Biochemist: How does an antibody grip a site where greasy side chains lie among charged groups and backbone that need polar partners? The target is an antibiotic biosynthesis monooxygenase from Pseudomonadota: MIIVAGYLTVDPGQLTTFERAIAEVVDTVRKEDGCLHYSVLAEDRERGRINVTEVWRDQAAVDTHLAQPWIKDLFARVLPLIKSTDAPIYEVVGVRERHG

The starting Fv, numbered sequentially along each chain, is: VH: QVQLLESGGKLVKPGGSLRLSCAASGFTFSNFLMIWIRQAPGKGLEWISYIRHRDGKKIYADSLMGRFTISRDNAKNSLYLQMNSLRTEDTAVYYCARGLFLYYLGGVLLFRIDHWGQGTLVTVSS VL: DIVMTQSPLSLPVTPGEPASISCRSSQSSEFFDEYSQLEWYLQKPGQSPQLLIYLVEVRYSGVPDRFSGSGSGTDFTLKISRVEAEDAGVYYCMQFYNKLLTFGGGTKVEIK

Backbone model:
Amino acid sequence: MIIVAGYLTVDPGQLTTFERAIAEVVDTVRKEDGCLHYSVLAEDRERGRINVTEVWRDQAAVDTHLAQPWIKDLFARVLPLIKSTDAPIYEVVGVRERHG
Amino acid sequence: QVQLLESGGKLVKPGGSLRLSCAASGFTFSNFLMIWIRQAPGKGLEWISYIRHRDGKKIYADSLMGRFTISRDNAKNSLYLQMNSLRTEDTAVYYCARGLFLYYLGGVLLFRIDHWGQGTLVTVSS
Amino acid sequence: DIVMTQSPLSLPVTPGEPASISCRSSQSSEFFDEYSQLEWYLQKPGQSPQLLIYLVEVRYSGVPDRFSGSGSGTDFTLKISRVEAEDAGVYYCMQFYNKLLTFGGGTKVEIK
């Protein structure tokens, strides 16, 4: 299981443009086989801070996601808007129930 | 305004050591990859090293053969280059630079060097 | 190891005329865009380098639209549609590939 969790920052004036690009694909991504969670949402609009959380079942699900025909167009639209990033990828060795 | 200010460049004899510093301001230093690039007199740009912000992973150009060490202090918004066993070929202007780095799902999607300092001159001569 | 070859080495240009600079990488682009991390930098006389283009064709903030980048595979081009006096300097391409940064040798653009 693979997790992306963290933040992106865009110029505040470009936040709506970023959100439109994500909104066009979000429902498609959430229906992909192996997409367990997908959320890319503004956290602080005044600073252009965006929360990123994605959960993928395995590497094969990730590879299929990145091979989608619309992925290049999405990246071409959003990558120029990004000022900074702090969204690492985690390899998950297990899932446990919360105690308490 | 993003500012990067290198310091520590001076005349050093072959075989000597020197530590360069770069003071950063105007951005969240801990969110950016930091880079050293040099330019010998009358020559082109040569990448030396970068250090990733999150895990501190250091990548070096092969030509340095372990003589240089990059480091950063996020609390002081500072980047460093420790240079040992200096040679005349190390004579150059040394630039501090800021890199934007996005790693996504097994690949690097974005790497760009969007701000450069003014440079500090290191001269290695007898 | 990657070698980035730029041509021409020197390019005298009359103001108002177009200019074209070529960059060739010894490493071909991979199938996926992650390997198309090609960038263009300008170093004006007496100044530090500045970013012009990244991701082959994307202009950095504040870069005039007379600058455009193109290319794929091993061959990339920077074009200036109408050269201005302030465009004088040395232009460098740079490729990020397999964790390493490699600069081209530079193209000196001179305004006549």

Structural biologist: Every structure and binding outcome here is computed from modeled complexes rather than measured. Antibody residues are marked heavy or light; the rest belong to the target.

Biochemist: Take heavy H53S/Y104K/L105T with light D33E. Heavy Y104 hydrogen-bonds to E54 and H65, and heavy L105 nestles among V4, W56, V62 and L66. Heavy H53 grazes T85, while light D33 has no steady partner. Does this design gain or lose affinity?

Structural biologist: It loses a great deal of predicted affinity, with no reliable pose. The two CDR-H3 substitutions disturb the most contacts and are the likeliest cause, though neither is isolated. The start remains the parent sequence.

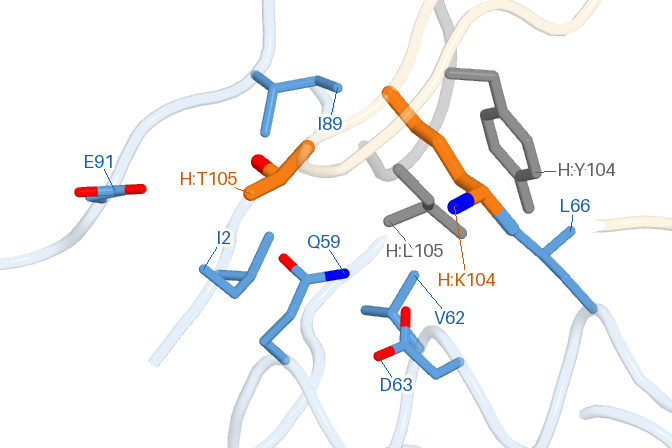
Heavy L105T/Y104K near target V62, L66 and I89, with old side chains gray, new ones orange and target residues blue. Dashes in these pictures mark polar contacts in a single prediction; the description keeps to bonds found in a majority of the models.

Biochemist: Heavy N31 in CDR-H1 skims S84, T85 and D86; heavy G107 in CDR-H3 holds nothing. How does heavy N31H/G107I change affinity?

Structural biologist: It is predicted to raise it. The histidine rests against D86 and the isoleucine against L66, so either may help by burying more surface. Both enter the parent sequence.

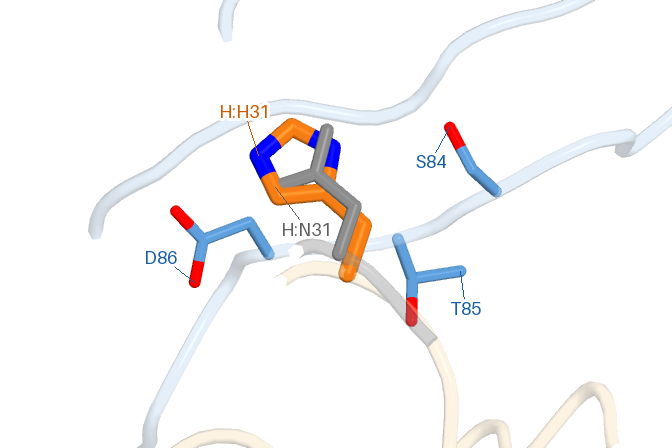
Heavy N31H beside target S84, T85 and D86.

Biochemist: Judge heavy L100F/G106H in CDR-H3, where the leucine lies against K83 and S84 and the glycine brushes I89. Does binding drop?

Structural biologist: Yes, predicted binding drops. The phenylalanine keeps those contacts and the histidine hydrogen-bonds to Q59, but heavy F101 loses its backbone bond to T85, heavy Y103 leaves I89, and heavy L105 leaves V4. Extra bulk may displace the loop. Neither is kept.

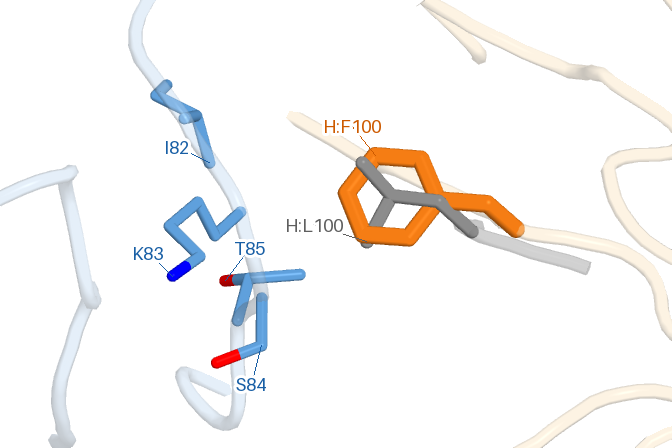
Heavy L100F beside target K83 and S84.

Biochemist: Heavy Y104F removes the hydroxyl from the tyrosine that bonds to E54 and H65 and leans on L66 and F75. Should I worry about binding?

Structural biologist: Yes, it is predicted to worsen sharply, and no dependable pose emerges. Since the ring survives, the hydroxyl's hydrogen bonds appear crucial. Tyrosine stays.

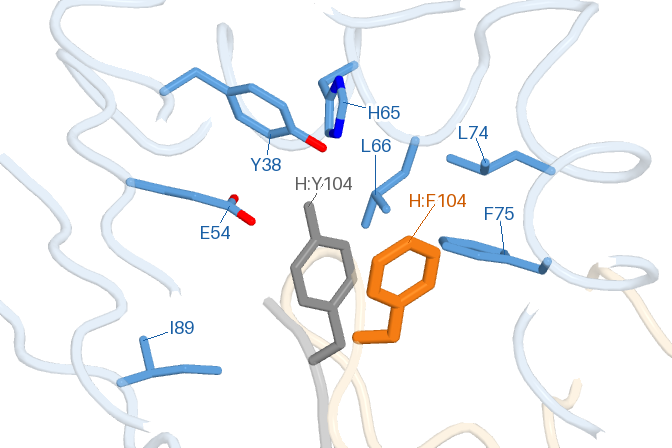
Heavy Y104F, laid onto the earlier pose, near target E54, H65 and F75.

Biochemist: Would heavy Y104I, offering those same neighbors a branched aliphatic chain, be a gain or a loss?

Structural biologist: A large predicted loss, again without a trustworthy pose. Isoleucine has neither ring nor hydroxyl, probably leaving E54 and H65 unsatisfied. The parent sequence stands.

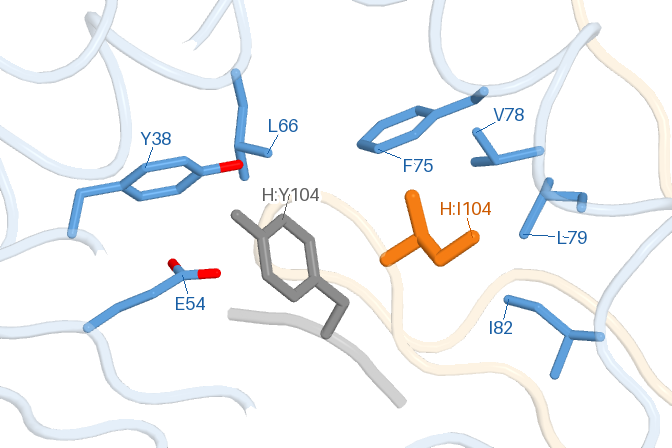
Heavy Y104I, laid onto the earlier pose, near target E54, L66 and F75.

Biochemist: Consider heavy L100I/Y104F/I107L with light F32W. In order, the old residues touch K83 and S84, the E54 and H65 region, L66, and K72. Is binding up, down or flat?

Structural biologist: Far down in the prediction, with no settled pose. Heavy Y104F alone does similar harm, so we learn little about its companions. None carries forward.

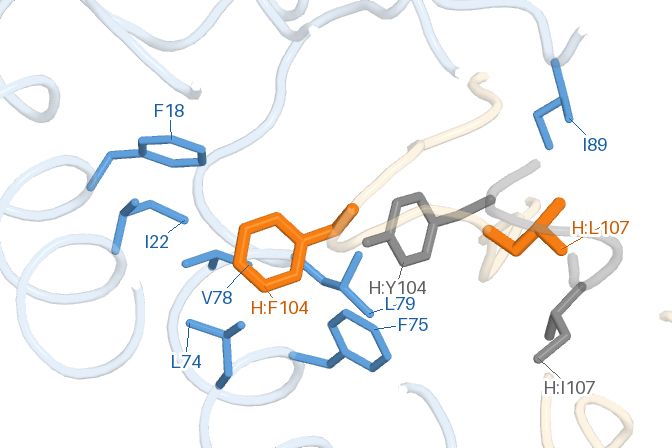
Heavy Y104F/I107L, laid onto the earlier pose, near target F75, L79 and I89.

Biochemist: Heavy H53 in CDR-H2 only grazes T85, while heavy L102 in CDR-H3 rests on it. Does heavy H53Q/L102F gain or lose affinity?

Structural biologist: It gains predicted affinity. The glutamine still just brushes T85, but the phenylalanine also reaches L8, L79 and I82, and heavy L110 settles against L79 and I82. Filling this hydrophobic patch is a plausible reason, although the substitutions come as a pair. Both are kept.

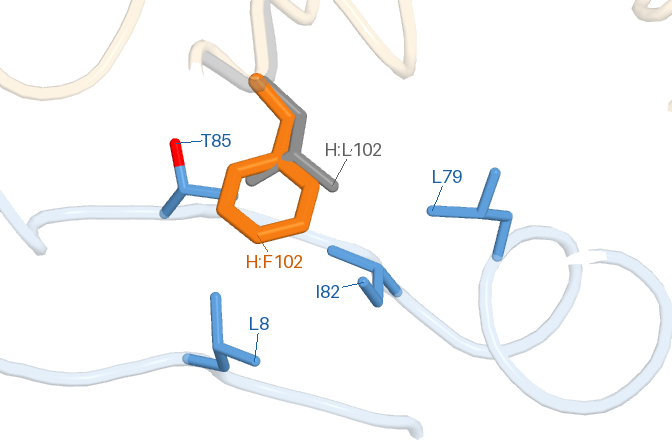
Heavy L102F among target L8, L79, I82 and T85.

Biochemist: Heavy F101 makes the backbone bond to T85, and heavy L105 contacts V4, W56, V62 and L66. How does heavy F101L/L105F change affinity?

Structural biologist: It is expected to lower it. The new ring reaches I2 and I89 but gives up L66, and the T85 bond disappears. Heavy Y103 and heavy L110 also lose I89 and L79, respectively, suggesting a less well seated loop. The parent sequence is unchanged.

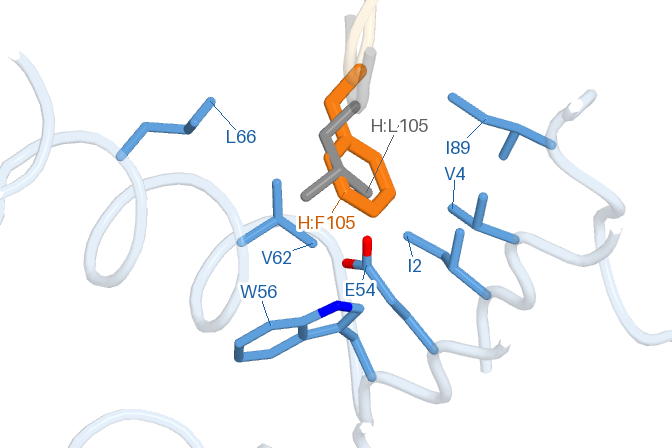
Heavy L105F among target I2, V4, W56, V62 and I89.

Biochemist: Judge heavy L100R/F101Y/Y104S with light L55F. The old heavy residues engage I82 through S84, T85, and the E54 and H65 region, respectively; light L55 skims L79. Does binding drop?

Structural biologist: Yes, steeply in the model, leaving no reliable pose. Serine's hydroxyl probably cannot reach as far as tyrosine's, though the other substitutions may contribute. All are set aside.

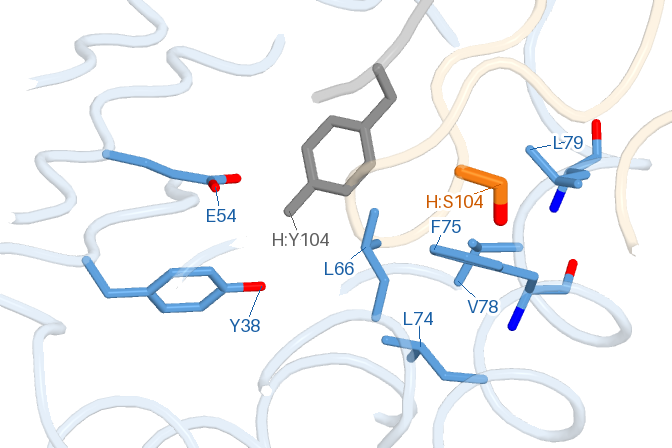
Heavy Y104S, laid onto the earlier pose, near target Y38, E54 and F75.

Biochemist: Heavy G99A adds a methyl at the base of CDR-H3, where glycine makes no steady target contact. Should I worry about binding?

Structural biologist: No, it is predicted to improve. Alanine has no steady contact either. Heavy L110 leaves I82, while heavy R112 and light Y54 lose their bonds to the backbone of I82 and P80, so the contacts don't explain the gain. Perhaps alanine stiffens the loop. It joins the parent sequence.

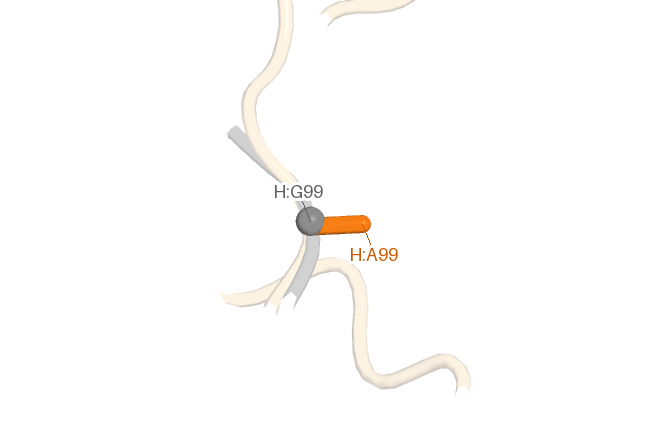
Heavy G99A, with no target residue close enough to draw.

Biochemist: Would heavy L100V/Y103E with light F32D/K99E be a gain or a loss? Heavy L100 covers I82 through S84, heavy Y103 touches I89, light F32 touches K72, and light K99 has no steady partner.

Structural biologist: A predicted gain. Valine retains only K83, heavy E103 grazes A87 and I89, and neither light residue holds the target. However, heavy Y104 now presses against H65, and heavy L110 and R112 regain I82. Better loop seating or the added negative charge may help, but no single substitution can take credit. All four carry forward.

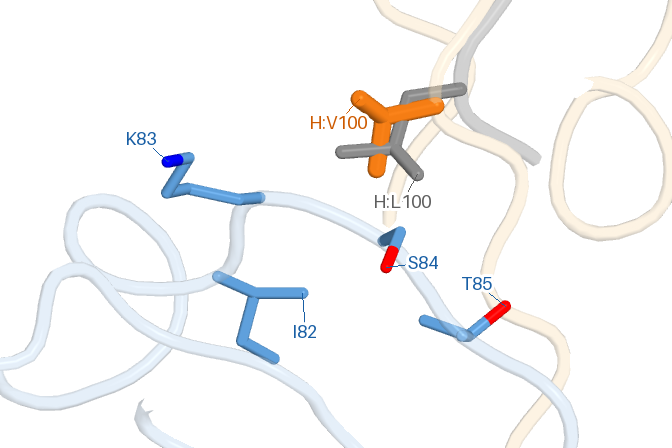
Heavy L100V beside target I82, K83 and S84.

Biochemist: Heavy G106 brushes I89, and heavy R112 in CDR-H3 bonds to the I82 backbone. Up, down or flat for heavy G106V/R112M?

Structural biologist: Down, by prediction. Methionine cannot replace that hydrogen bond, and valine merely skims Q59, V62 and L66. Heavy E103 settles onto I89, but heavy L105 loses V4. The missing bond or a constrained turn could be responsible. Neither is kept.

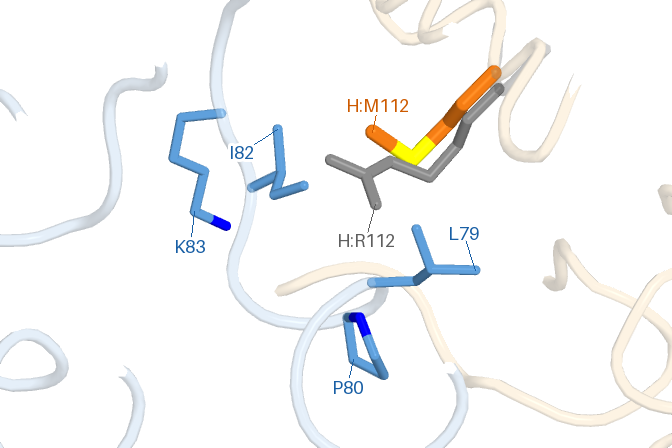
Heavy R112M near target L79, P80 and I82.

Biochemist: Heavy F32 in CDR-H1 rests on S84, and heavy L105 occupies its pocket by V4 and W56. Does heavy F32Y/L105W gain or lose affinity?

Structural biologist: It loses much of its predicted affinity. Yet the tyrosine bonds to the K83 backbone, and the tryptophan adds I2, I3, I89 and a hydrogen bond to E54. Those contacts don't explain the loss; the indole may crowd the pocket. The parent sequence stays.

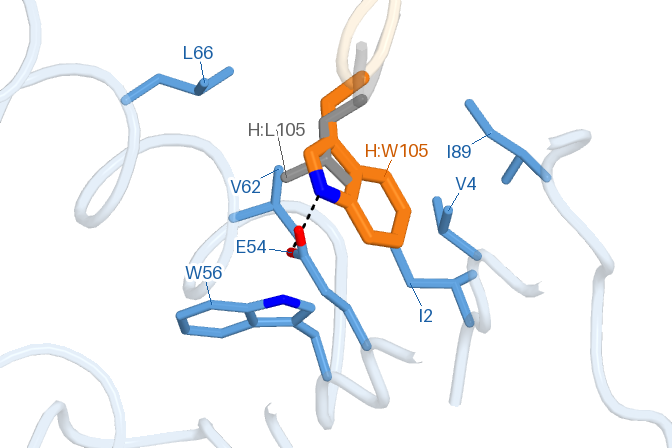
Heavy L105W among target V4, E54, W56 and V62.

Biochemist: Light D33 in CDR-L1 has no steady contact, and light V58 in CDR-L2 sits on P80. How does light D33F/V58N change affinity?

Structural biologist: The model leaves it about the same. The phenylalanine meets I71, K72 and F75, and the asparagine keeps P80. Light L55 also reaches P80, and heavy R112 bonds to the L79 backbone. These additions bring no evident benefit, for unclear reasons, and the pair is not adopted.

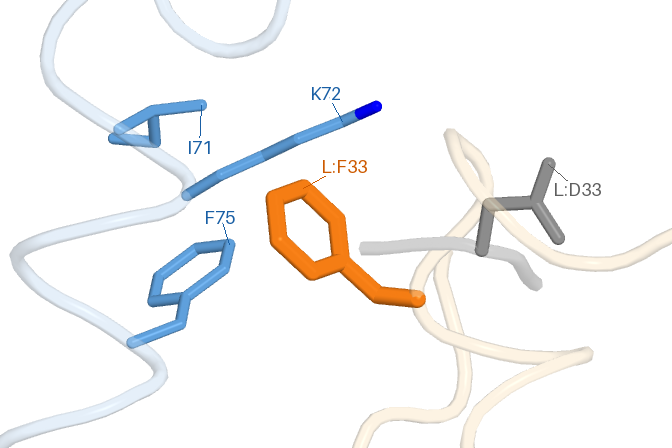
Light D33F near target I71, K72 and F75, with the old binder laid onto the new pose.

Biochemist: Judge heavy L110Y with light Y35M. The CDR-H3 leucine touches L79 and I82, and the CDR-L1 tyrosine touches K72 and F75. Does binding drop?

Structural biologist: Yes, predicted binding drops greatly. Heavy Y110 bonds to the I82 backbone but abandons L79, and light M35 keeps only F75. Light F31 picks up F75, while heavy L105 loses V4. The lost packing probably outweighs the new bond, so neither is kept.

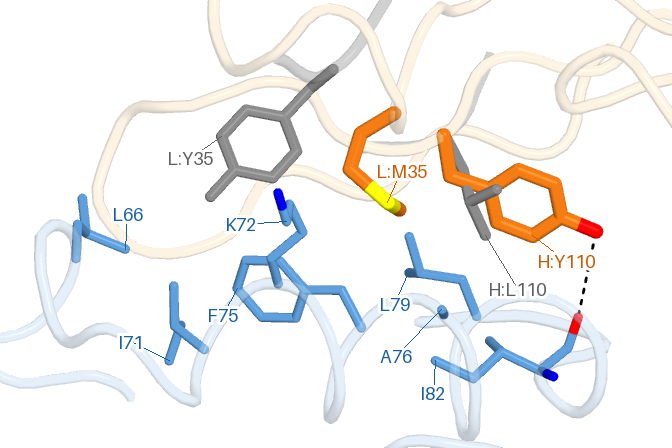
Light Y35M and heavy L110Y near target K72, F75, L79 and I82.

Biochemist: Which design comes out best overall?

Structural biologist: The one carrying heavy N31H/H53Q/G99A/L100V/L102F/Y103E/G107I and light F32D/K99E. It has a confidently modeled interface and is predicted to bind far better than the start: VH: QVQLLESGGKLVKPGGSLRLSCAASGFTFSHFLMIWIRQAPGKGLEWISYIRQRDGKKIYADSLMGRFTISRDNAKNSLYLQMNSLRTEDTAVYYCARAVFFEYLGIVLLFRIDHWGQGTLVTVSS VL: DIVMTQSPLSLPVTPGEPASISCRSSQSSEFDDEYSQLEWYLQKPGQSPQLLIYLVEVRYSGVPDRFSGSGSGTDFTLKISRVEAEDAGVYYCMQFYNELLTFGGGTKVEIK

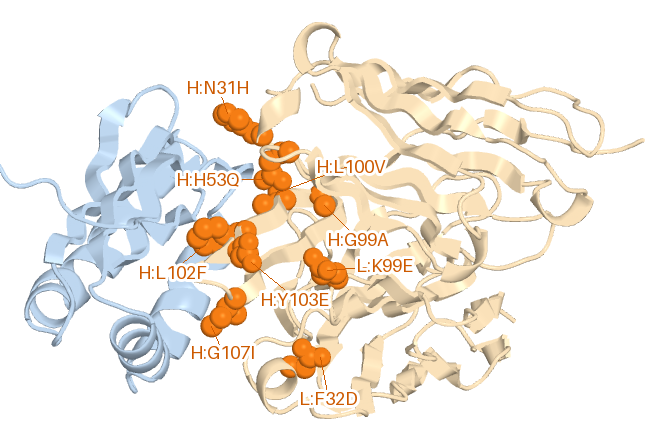
The final complex, with the target pale blue, the binder pale orange and side chains that differ from the start as orange spheres.

Biochemist: So what does this target want from a binder?

Structural biologist: The predictions favor a largely hydrophobic CDR-H3 with well-placed polar anchors. The clearest requirement is tyrosine at heavy 104, bonding to E54 and H65. Alanine is also preferred over glycine at heavy 99.

Designs with combined substitutions suggest phenylalanine at heavy 102 and leucine at heavy 110 against L79 and I82, leucine at heavy 105 by V4 and W56, and isoleucine at heavy 107 on L66. Around that core, the best model has heavy F101 and Q53 bonding to T85, heavy R112 to the I82 backbone, and heavy R54 in a salt bridge with D86.

The predictions argue against replacing heavy Y104 and, less certainly, against more bulk at heavy 100, 105, 106 or 110. Extra contacts alone are a poor guide, especially when they cost existing ones.